# Antibody mutants against a Rhodobacterales ACT domain

Target, an ACT domain-containing protein from Rhodobacterales: MRGFFNCGDPLDTVCRVMDTARRMGMGFTQLEFAQEGDTAFSLSFTLDENDAQKVNTFTQRIGLYIDLTKEAADV

Starting antibody Fv, with heavy chain (HC) and light chain (LC) each numbered sequentially: VH: EVQLVESGAEVKKPGSSVKVSCKASGGTLSDSYISWVRQAPGQGLEWMGGIYPIYDLTNYAQKFQGRVTITADRSTSTVYMELSGLRSEDTAVYYCARMLFENFDFYFDLWGRGTLVTVSS VL: QSVLTQPPSASGTPGQRVTISCSGSSSNIGRRGVYWYQQLPGTAPKLLIYRNNNRPSGVPDRFSGSKSGTSASLAISGLRSEDEADYYCATLDLSLESSVFGGGTKLTVL

The two are predicted to dock like this:
Amino acid sequence: MRGFFNCGDPLDTVCRVMDTARRMGMGFTQLEFAQEGDTAFSLSFTLDENDAQKVNTFTQRIGLYIDLTKEAADV
Amino acid sequence: EVQLVESGAEVKKPGSSVKVSCKASGGTLSDSYISWVRQAPGQGLEWMGGIYPIYDLTNYAQKFQGRVTITADRSTSTVYMELSGLRSEDTAVYYCARMLFENFDFYFDLWGRGTLVTVSS
Amino acid sequence: QSVLTQPPSASGTPGQRVTISCSGSSSNIGRRGVYWYQQLPGTAPKLLIYRNNNRPSGVPDRFSGSKSGTSASLAISGLRSEDEADYYCATLDLSLESSVFGGGTKLTVL
């Protein structure tokens, strides 16, 4: 799963995503952060979670502030 | 069929607080995102915030941050919204609504009947 | 003011087609799906159109939605007196991190 965001403080955004996963008892098998432009950033990740409902809840929560796209590796 | 039922109408004085409840019947709230939306008389709809009861994860609209608190009691399938520092412009019908996530979008598929909160001296 | 702009009113006669516009921006309609809600007088809103152009079960096919760029439109064909209601567009705004509603359109059936 891959999200894009524009901001002056990308650390805050990444921390919010990771805190949400930690509070839900979820892990990652892959996590990648990259700068895509001057104020544009991407976060790509694969959740270590088999409960589809938990994955959906996580996705809904972070989708409020990250423009999400689904990648084949996220299934 | 799940139905959302808000608590009864209230009259409050400026500066006080109100706590409105929303109970699910015919189902459970455990895996749902429940939002609060208000509508002042003759005005449009305004999202206030919501909660995932199973994870106690809340979101608040920036306008209401610091004034609104949304909580849930999973054992009774009830969500609460408390709004503090009431002013006359907080007079509105307050709806609870179930919000669904589908294909990276959010929408309200189920609405309660609404409850009127009147703020007057 | 809402970040989604709708005309405050619209009207038509029975049997006619009426359209209601919704204008947004690249932070909302340009990136996320558009939803339409019908609010009959004295009632709660009801989902009418989801994800731009889809109808929930029980919504007649004379209601249709569309989206182009940062704007959306609700069309009602074969207008009936029971269609007299307020209509709201809605979407997610990524800048506000919020669900947002248009200001609403009061439809009058003459």

All structures and mutation effects below were predicted by computer, and none was measured.

## The heavy-chain loops and LC CDR1

The first mutant changed HC phenylalanine 104 to leucine and LC arginine 31 to methionine. Phe104 had rested against target Thr59, Leu68, Thr69 and Lys70, while Arg31 formed a salt bridge with target Asp67. Predicted binding was weaker, and the complex could not be modelled reliably. Losing the broad ring, the charge pair or both may have been responsible.

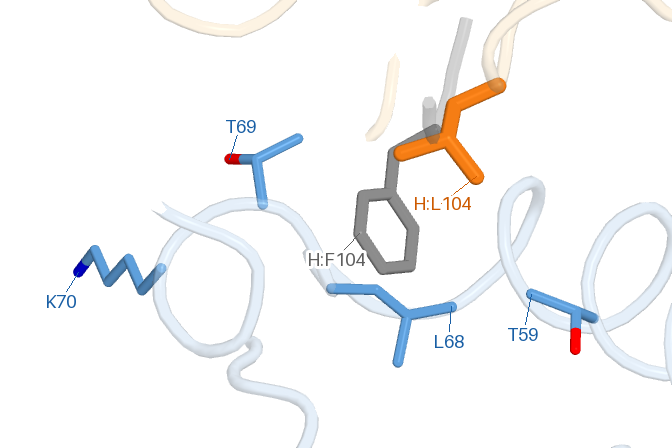
HC phenylalanine 104 to leucine near target Thr59, Leu68, Thr69 and Lys70, with the old side chain gray, the new one orange and target residues blue. Each close-up shows one of several predicted models, with close polar atoms joined by dashes; only those that persist from model to model count as bonds in the text.

Next, HC tyrosine 55 to phenylalanine was paired with HC threonine 58 to isoleucine. Tyr55 had lain against target Met24, Lys54 and Thr57, and Thr58 only grazed target Arg61. The pair was predicted to diminish binding, leaving no dependable structure. Each mutation removed a hydroxyl, but their effects could not be separated.

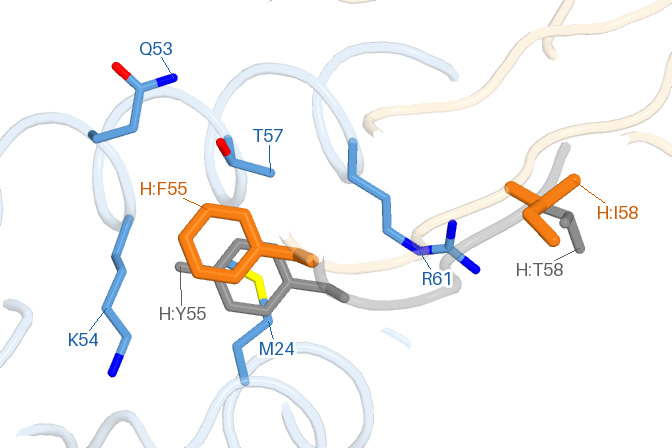
HC tyrosine 55 to phenylalanine and threonine 58 to isoleucine, with target Met24, Lys54, Thr57 and Arg61.

HC aspartate 56 to leucine, at the fringe of target Arg23, came with LC arginine 31 to lysine, at the salt bridge to target Asp67. Predicted binding was about the same. Leu56 stayed peripheral and Lys31 scarcely reached Asp67, suggesting that this bridge was dispensable, at least with a positive charge still nearby.

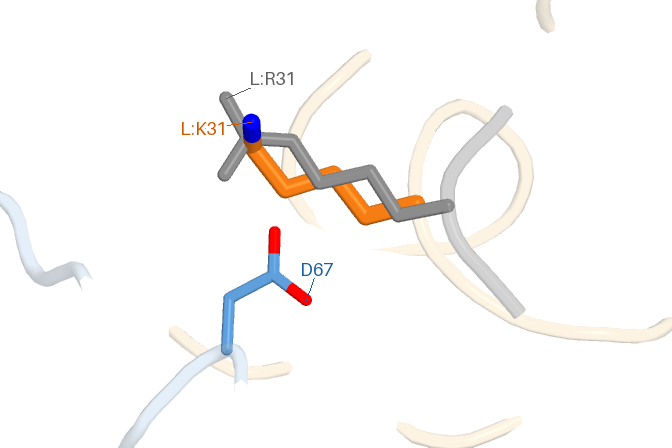
LC arginine 31 to lysine beside target Asp67.

## CDR2 of the HC and CDR3 of the LC

HC threonine 58 to tyrosine enlarged a residue that had only brushed target Arg61. The mutation was predicted to be harmless. Tyr58 hydrogen-bonded to Arg61 through its backbone, an interaction that required no particular side chain.

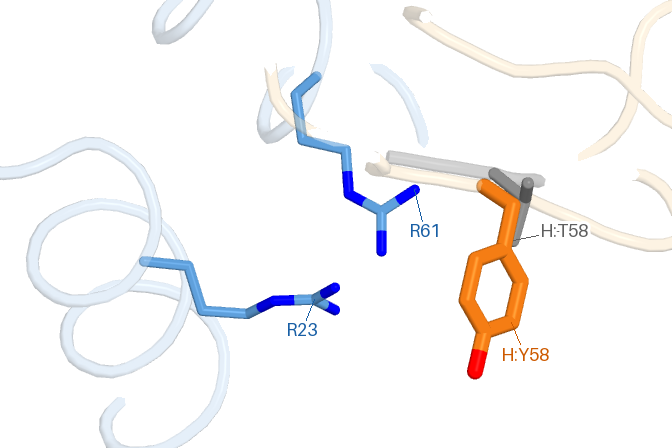
HC threonine 58 to tyrosine near target Arg23 and Arg61.

LC leucine 92 to valine shortened a side chain in contact with target Leu64. Predicted binding hardly moved, so the starting design remained the current lead. Valine still met Leu64, apparently preserving the hydrophobic contact with one carbon fewer.

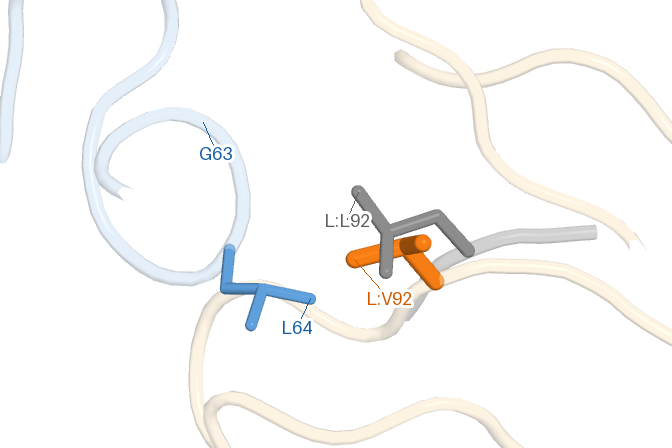
LC leucine 92 to valine beside target Gly63 and Leu64.

Another mutant combined HC tyrosine 55 to leucine with LC glutamate 97 to valine. Tyr55 had covered target Met24, Lys54 and Thr57, and Glu97 had paired with target Arg16 while leaning on target Tyr65. Together they were predicted to be harmful, and the antibody's placement became uncertain. Either the missing ring or the missing negative charge could have explained it.

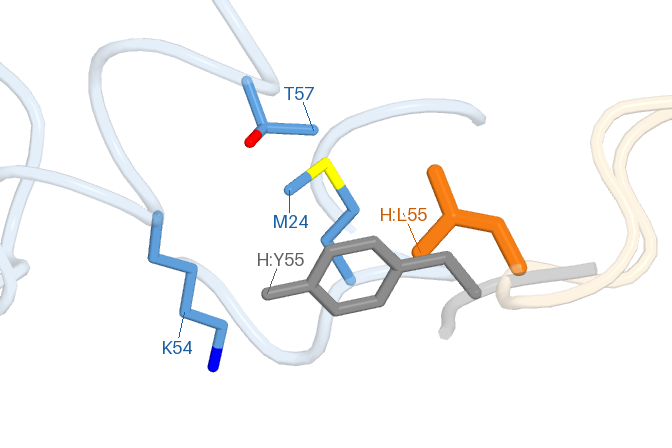
HC tyrosine 55 to leucine with target Met24, Lys54 and Thr57.

HC threonine 58 to arginine revisited the marginal contact with target Arg61. It left predicted binding essentially unchanged. Like tyrosine, arginine bonded to Arg61 through its backbone, which probably explained why such different side chains were tolerated.

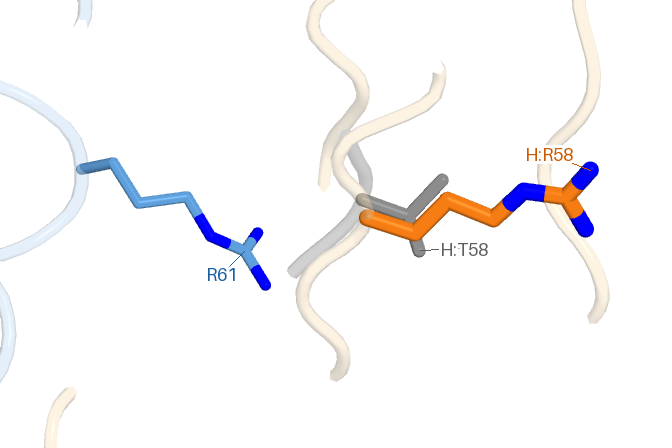
HC threonine 58 to arginine near target Arg61.

## Around target residues 59 to 67

HC phenylalanine 101 to serine accompanied LC arginine 32 to lysine. Phe101 had pressed against target Thr59 and Gln60, and Arg32 had hydrogen-bonded to the backbone of target Gly63 and Ile66. Predicted binding was stronger, and this mutant became the current lead. Ser101 still touched Gln60, and Lys32 kept the bond to Gly63. The contacts did not explain the gain, although a smaller residue might have let HC CDR3 settle more comfortably.

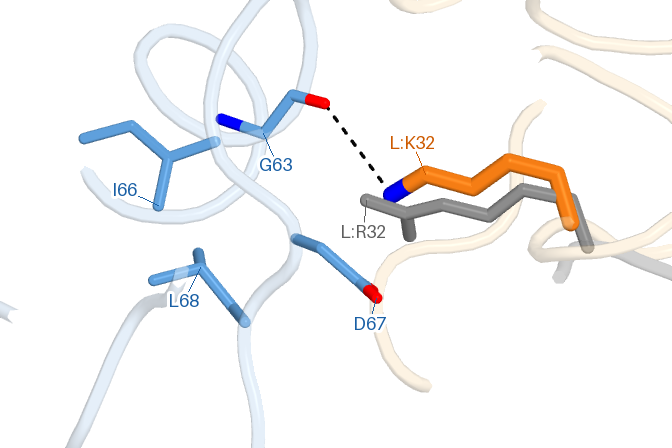
LC arginine 32 to lysine with target Gly63, Ile66, Asp67 and Leu68.

On that lead, LC glutamate 97 to arginine reversed the charge of the residue that paired with target Arg16 and touched target Tyr65. This was predicted to diminish binding. The antibody adopted a different pose, with Arg97 bonding to the backbone of target Asn6 and forming a salt bridge with target Asp67. Repulsion from Arg16 plausibly disfavored the original arrangement.

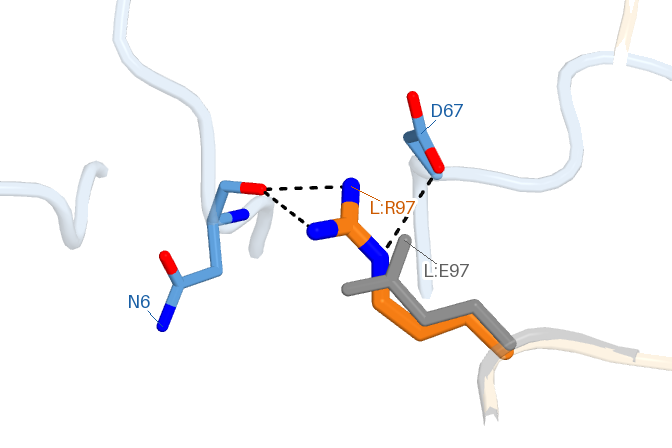
LC glutamate 97 to arginine in superimposed binders, with target Asn6 and Asp67.

HC phenylalanine 106 to glycine removed a ring that lay over target Gln60 and Gly63. Predicted binding was far weaker, with no trustworthy complex. A helical glycine such as Gly63 leaves a shallow surface that a ring can cover, and the mutation probably both uncovered it and loosened the antibody loop.

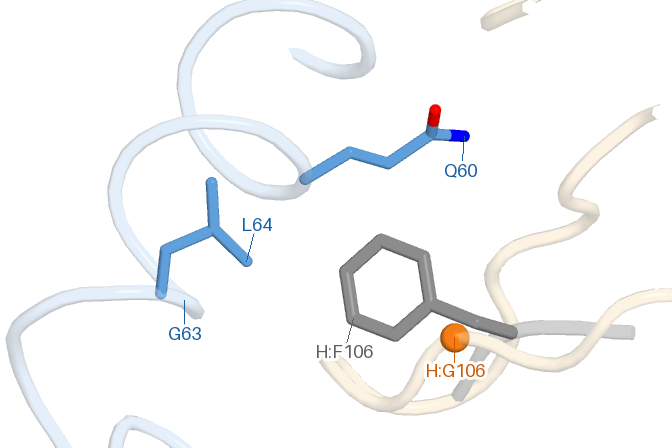
HC phenylalanine 106 to glycine with target Gln60, Gly63 and Leu64.

HC aspartate 56 to asparagine, just within reach of target Arg23, was tried with LC leucine 92 to phenylalanine, against target Leu64. The combination was predicted to be very harmful, and its binding mode was unresolved. Since position 56 had earlier accepted leucine, crowding by Phe92 seemed the likelier cause, though it was never tested alone.

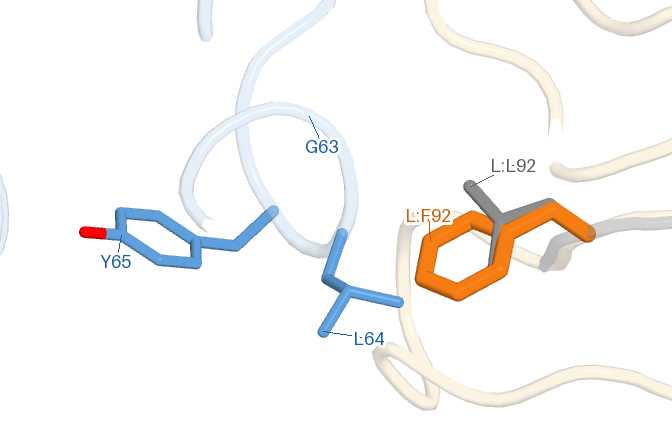
LC leucine 92 to phenylalanine, overlaid on the lead's pose, with target Gly63, Leu64 and Tyr65.

## The contacts with target Met24 and Leu64

HC tyrosine 55 to asparagine replaced the ring spanning target Met24, Lys54 and Thr57. Predicted binding fell sharply, and no credible pose emerged. A short polar side chain presumably could not cover this patch. Phenylalanine and leucine had also appeared in weaker-predicted mutants, consistent with a preference for tyrosine, but only asparagine was tested by itself.

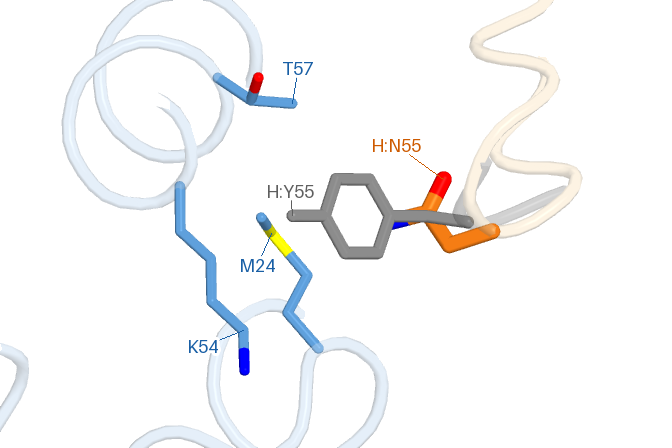
HC tyrosine 55 to asparagine, overlaid on the lead's pose, with target Met24, Lys54 and Thr57.

HC leucine 57 to methionine was joined by HC threonine 58 to leucine. In the current lead, Leu57 nestled among target Arg23, Met24 and Arg61, and the Thr58 backbone bonded to Arg61. Weaker binding was predicted, without a reliable structure. Flexible methionine may have fitted less snugly, though a cost from Leu58 could not be excluded.

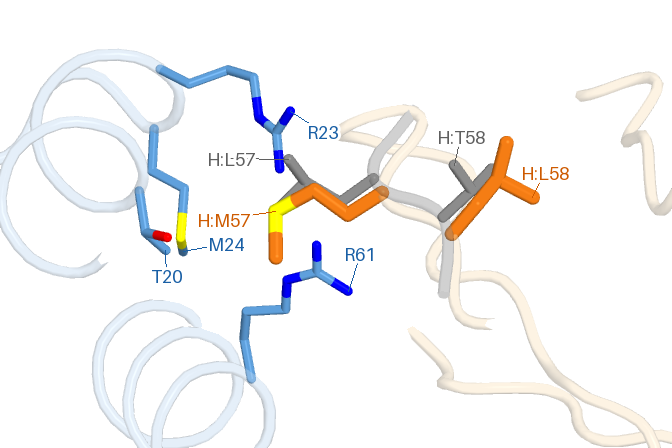
HC leucine 57 to methionine and threonine 58 to leucine, with target Thr20, Arg23, Met24 and Arg61.

LC leucine 92 to valine, at the contact with target Leu64, was then repeated in the background carrying HC Ser101 and LC Lys32. This time it was predicted to boost binding and was carried into the current lead. Val92 again touched Leu64, so the contacts offered no explanation. Its smaller size may have helped only once the neighboring loops had changed.

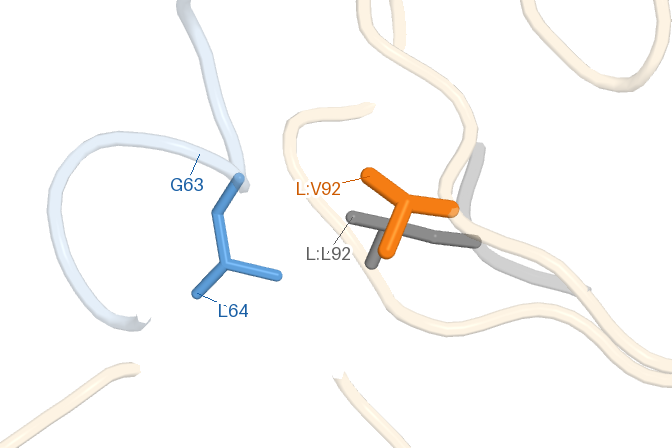
LC leucine 92 to valine next to target Gly63 and Leu64.

## Facing target Gln60 and Arg61

HC aspartate 105 to asparagine neutralized a residue with only glancing contact to target Gln60. Predicted binding was much weaker, and the complex was poorly defined. So slight a contact could not account for this, but the carboxylate may have helped hold HC CDR3 in shape.

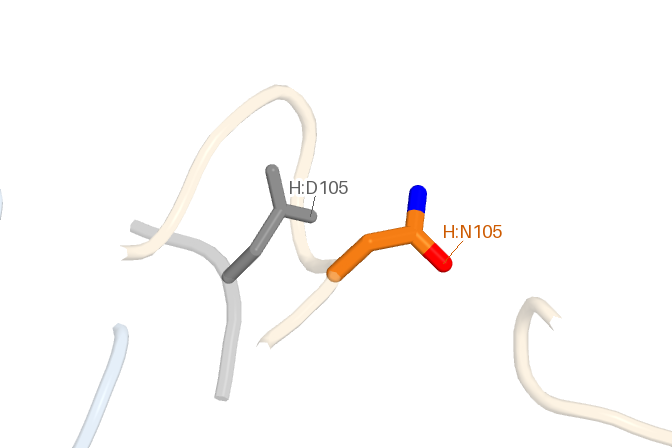
HC aspartate 105 to asparagine, with no target residue close enough to be drawn.

HC asparagine 59 to lysine came with HC methionine 99 to leucine. Asn59 had hydrogen-bonded to target Arg61 and touched target Leu64, while Met99 lay against target Gln60. The pair was predicted to diminish binding greatly and gave no convincing arrangement. Lysine may have been repelled by nearby target arginines, or branched leucine may have fitted poorly.

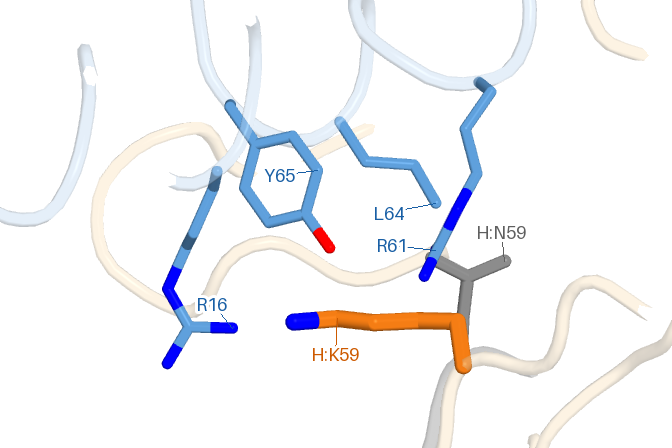
HC asparagine 59 to lysine with target Arg16, Arg61, Leu64 and Tyr65.

HC tyrosine 33 to aspartate was combined with HC leucine 100 to asparagine. Tyr33 had no consistent target contact, and the Leu100 backbone bonded to target Gln60. The mutations were predicted to be helpful, and both entered the current lead. Asp33 formed a salt bridge with target Arg61, Asn100 kept the backbone bond, and HC Phe106 gained contact with Gln60. Meanwhile HC Tyr52 lost its interactions with Gln60 and Arg61, and HC Tyr55 left target Thr57. The new charge pair was a plausible reason for the gain, though neither mutation was isolated.

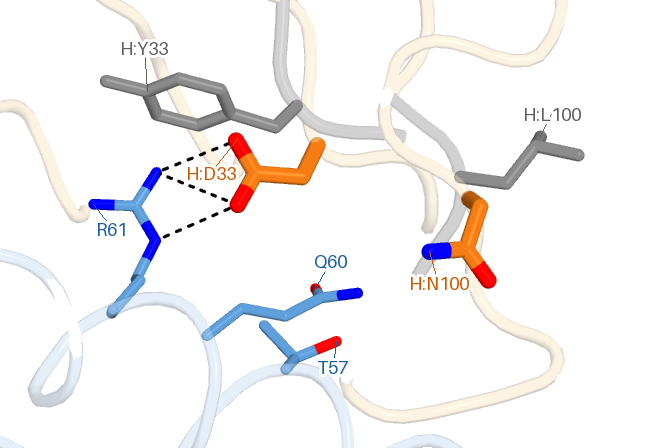
HC tyrosine 33 to aspartate and leucine 100 to asparagine, with target Thr57, Gln60 and Arg61.

HC asparagine 59 to lysine was also tried with HC phenylalanine 106 to histidine. Asn59 now only skimmed target Arg61 and Leu64, whereas Phe106 sat against target Gln60 and Leu64. Predicted binding was far weaker. In a shifted pose, Lys59 approached the like-charged target Arg16, and His106 touched target Gln60 and Gly63 and bonded to the Gln60 backbone. HC Phe104 gained target Leu68, but HC Leu57, HC Asn103 and LC Leu94 each lost an interaction. Charge repulsion and a more polar ring may both have contributed.

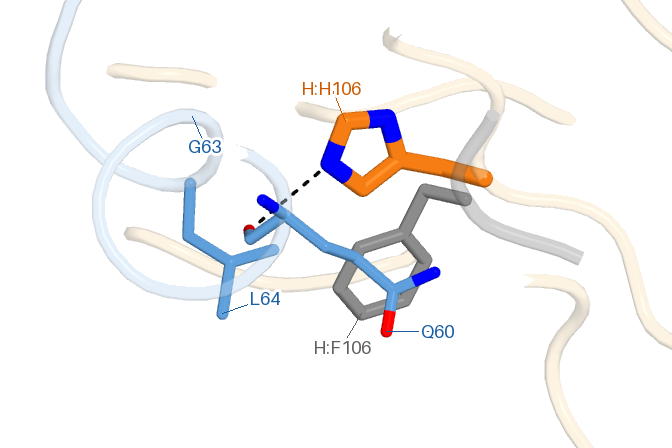
HC phenylalanine 106 to histidine with target Gln60, Gly63 and Leu64.

## What the target wants from a binder

The best design carried HC Asp33, Asn100 and Ser101 with LC Lys32 and Val92. Its predicted binding was far stronger than the starting design's, although the modelled interface was only moderately confident.

Final sequence: VH: EVQLVESGAEVKKPGSSVKVSCKASGGTLSDSDISWVRQAPGQGLEWMGGIYPIYDLTNYAQKFQGRVTITADRSTSTVYMELSGLRSEDTAVYYCARMNSENFDFYFDLWGRGTLVTVSS VL: QSVLTQPPSASGTPGQRVTISCSGSSSNIGRKGVYWYQQLPGTAPKLLIYRNNNRPSGVPDRFSGSKSGTSASLAISGLRSEDEADYYCATVDLSLESSVFGGGTKLTVL

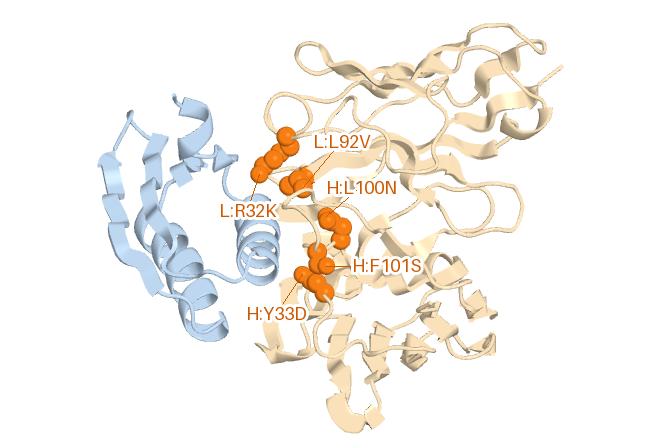
The final complex, with the target pale blue, the binder pale orange and side chains differing from the start as orange spheres.

The predictions favored a hydrophobic core with HC Phe106 over target Gln60 and Leu64, and a compact LC Val92 beside Leu64. HC Tyr55 and Leu57 covered target Met24, while HC Phe104 met target Thr59 and Lys70. HC CDR3 bonded to target Asn56 and Gln60 through its backbone, so its shape probably mattered, with Asp105 worth keeping.

They also favored complementary charges: HC Asp33 for target Arg61, LC Glu97 for target Arg16, and a positive LC residue 31 near target Asp67. LC Lys32 supplied hydrogen bonds to the backbone of target Gly63 and Ile66.

The clearest predicted liabilities were glycine at HC 106, asparagine at HC 55 or 105, and arginine at LC 97. Lysine at HC 59 and phenylalanine at LC 92 also looked unfavorable, though only in paired mutations. HC 58 tolerated tyrosine and arginine, with no predicted benefit.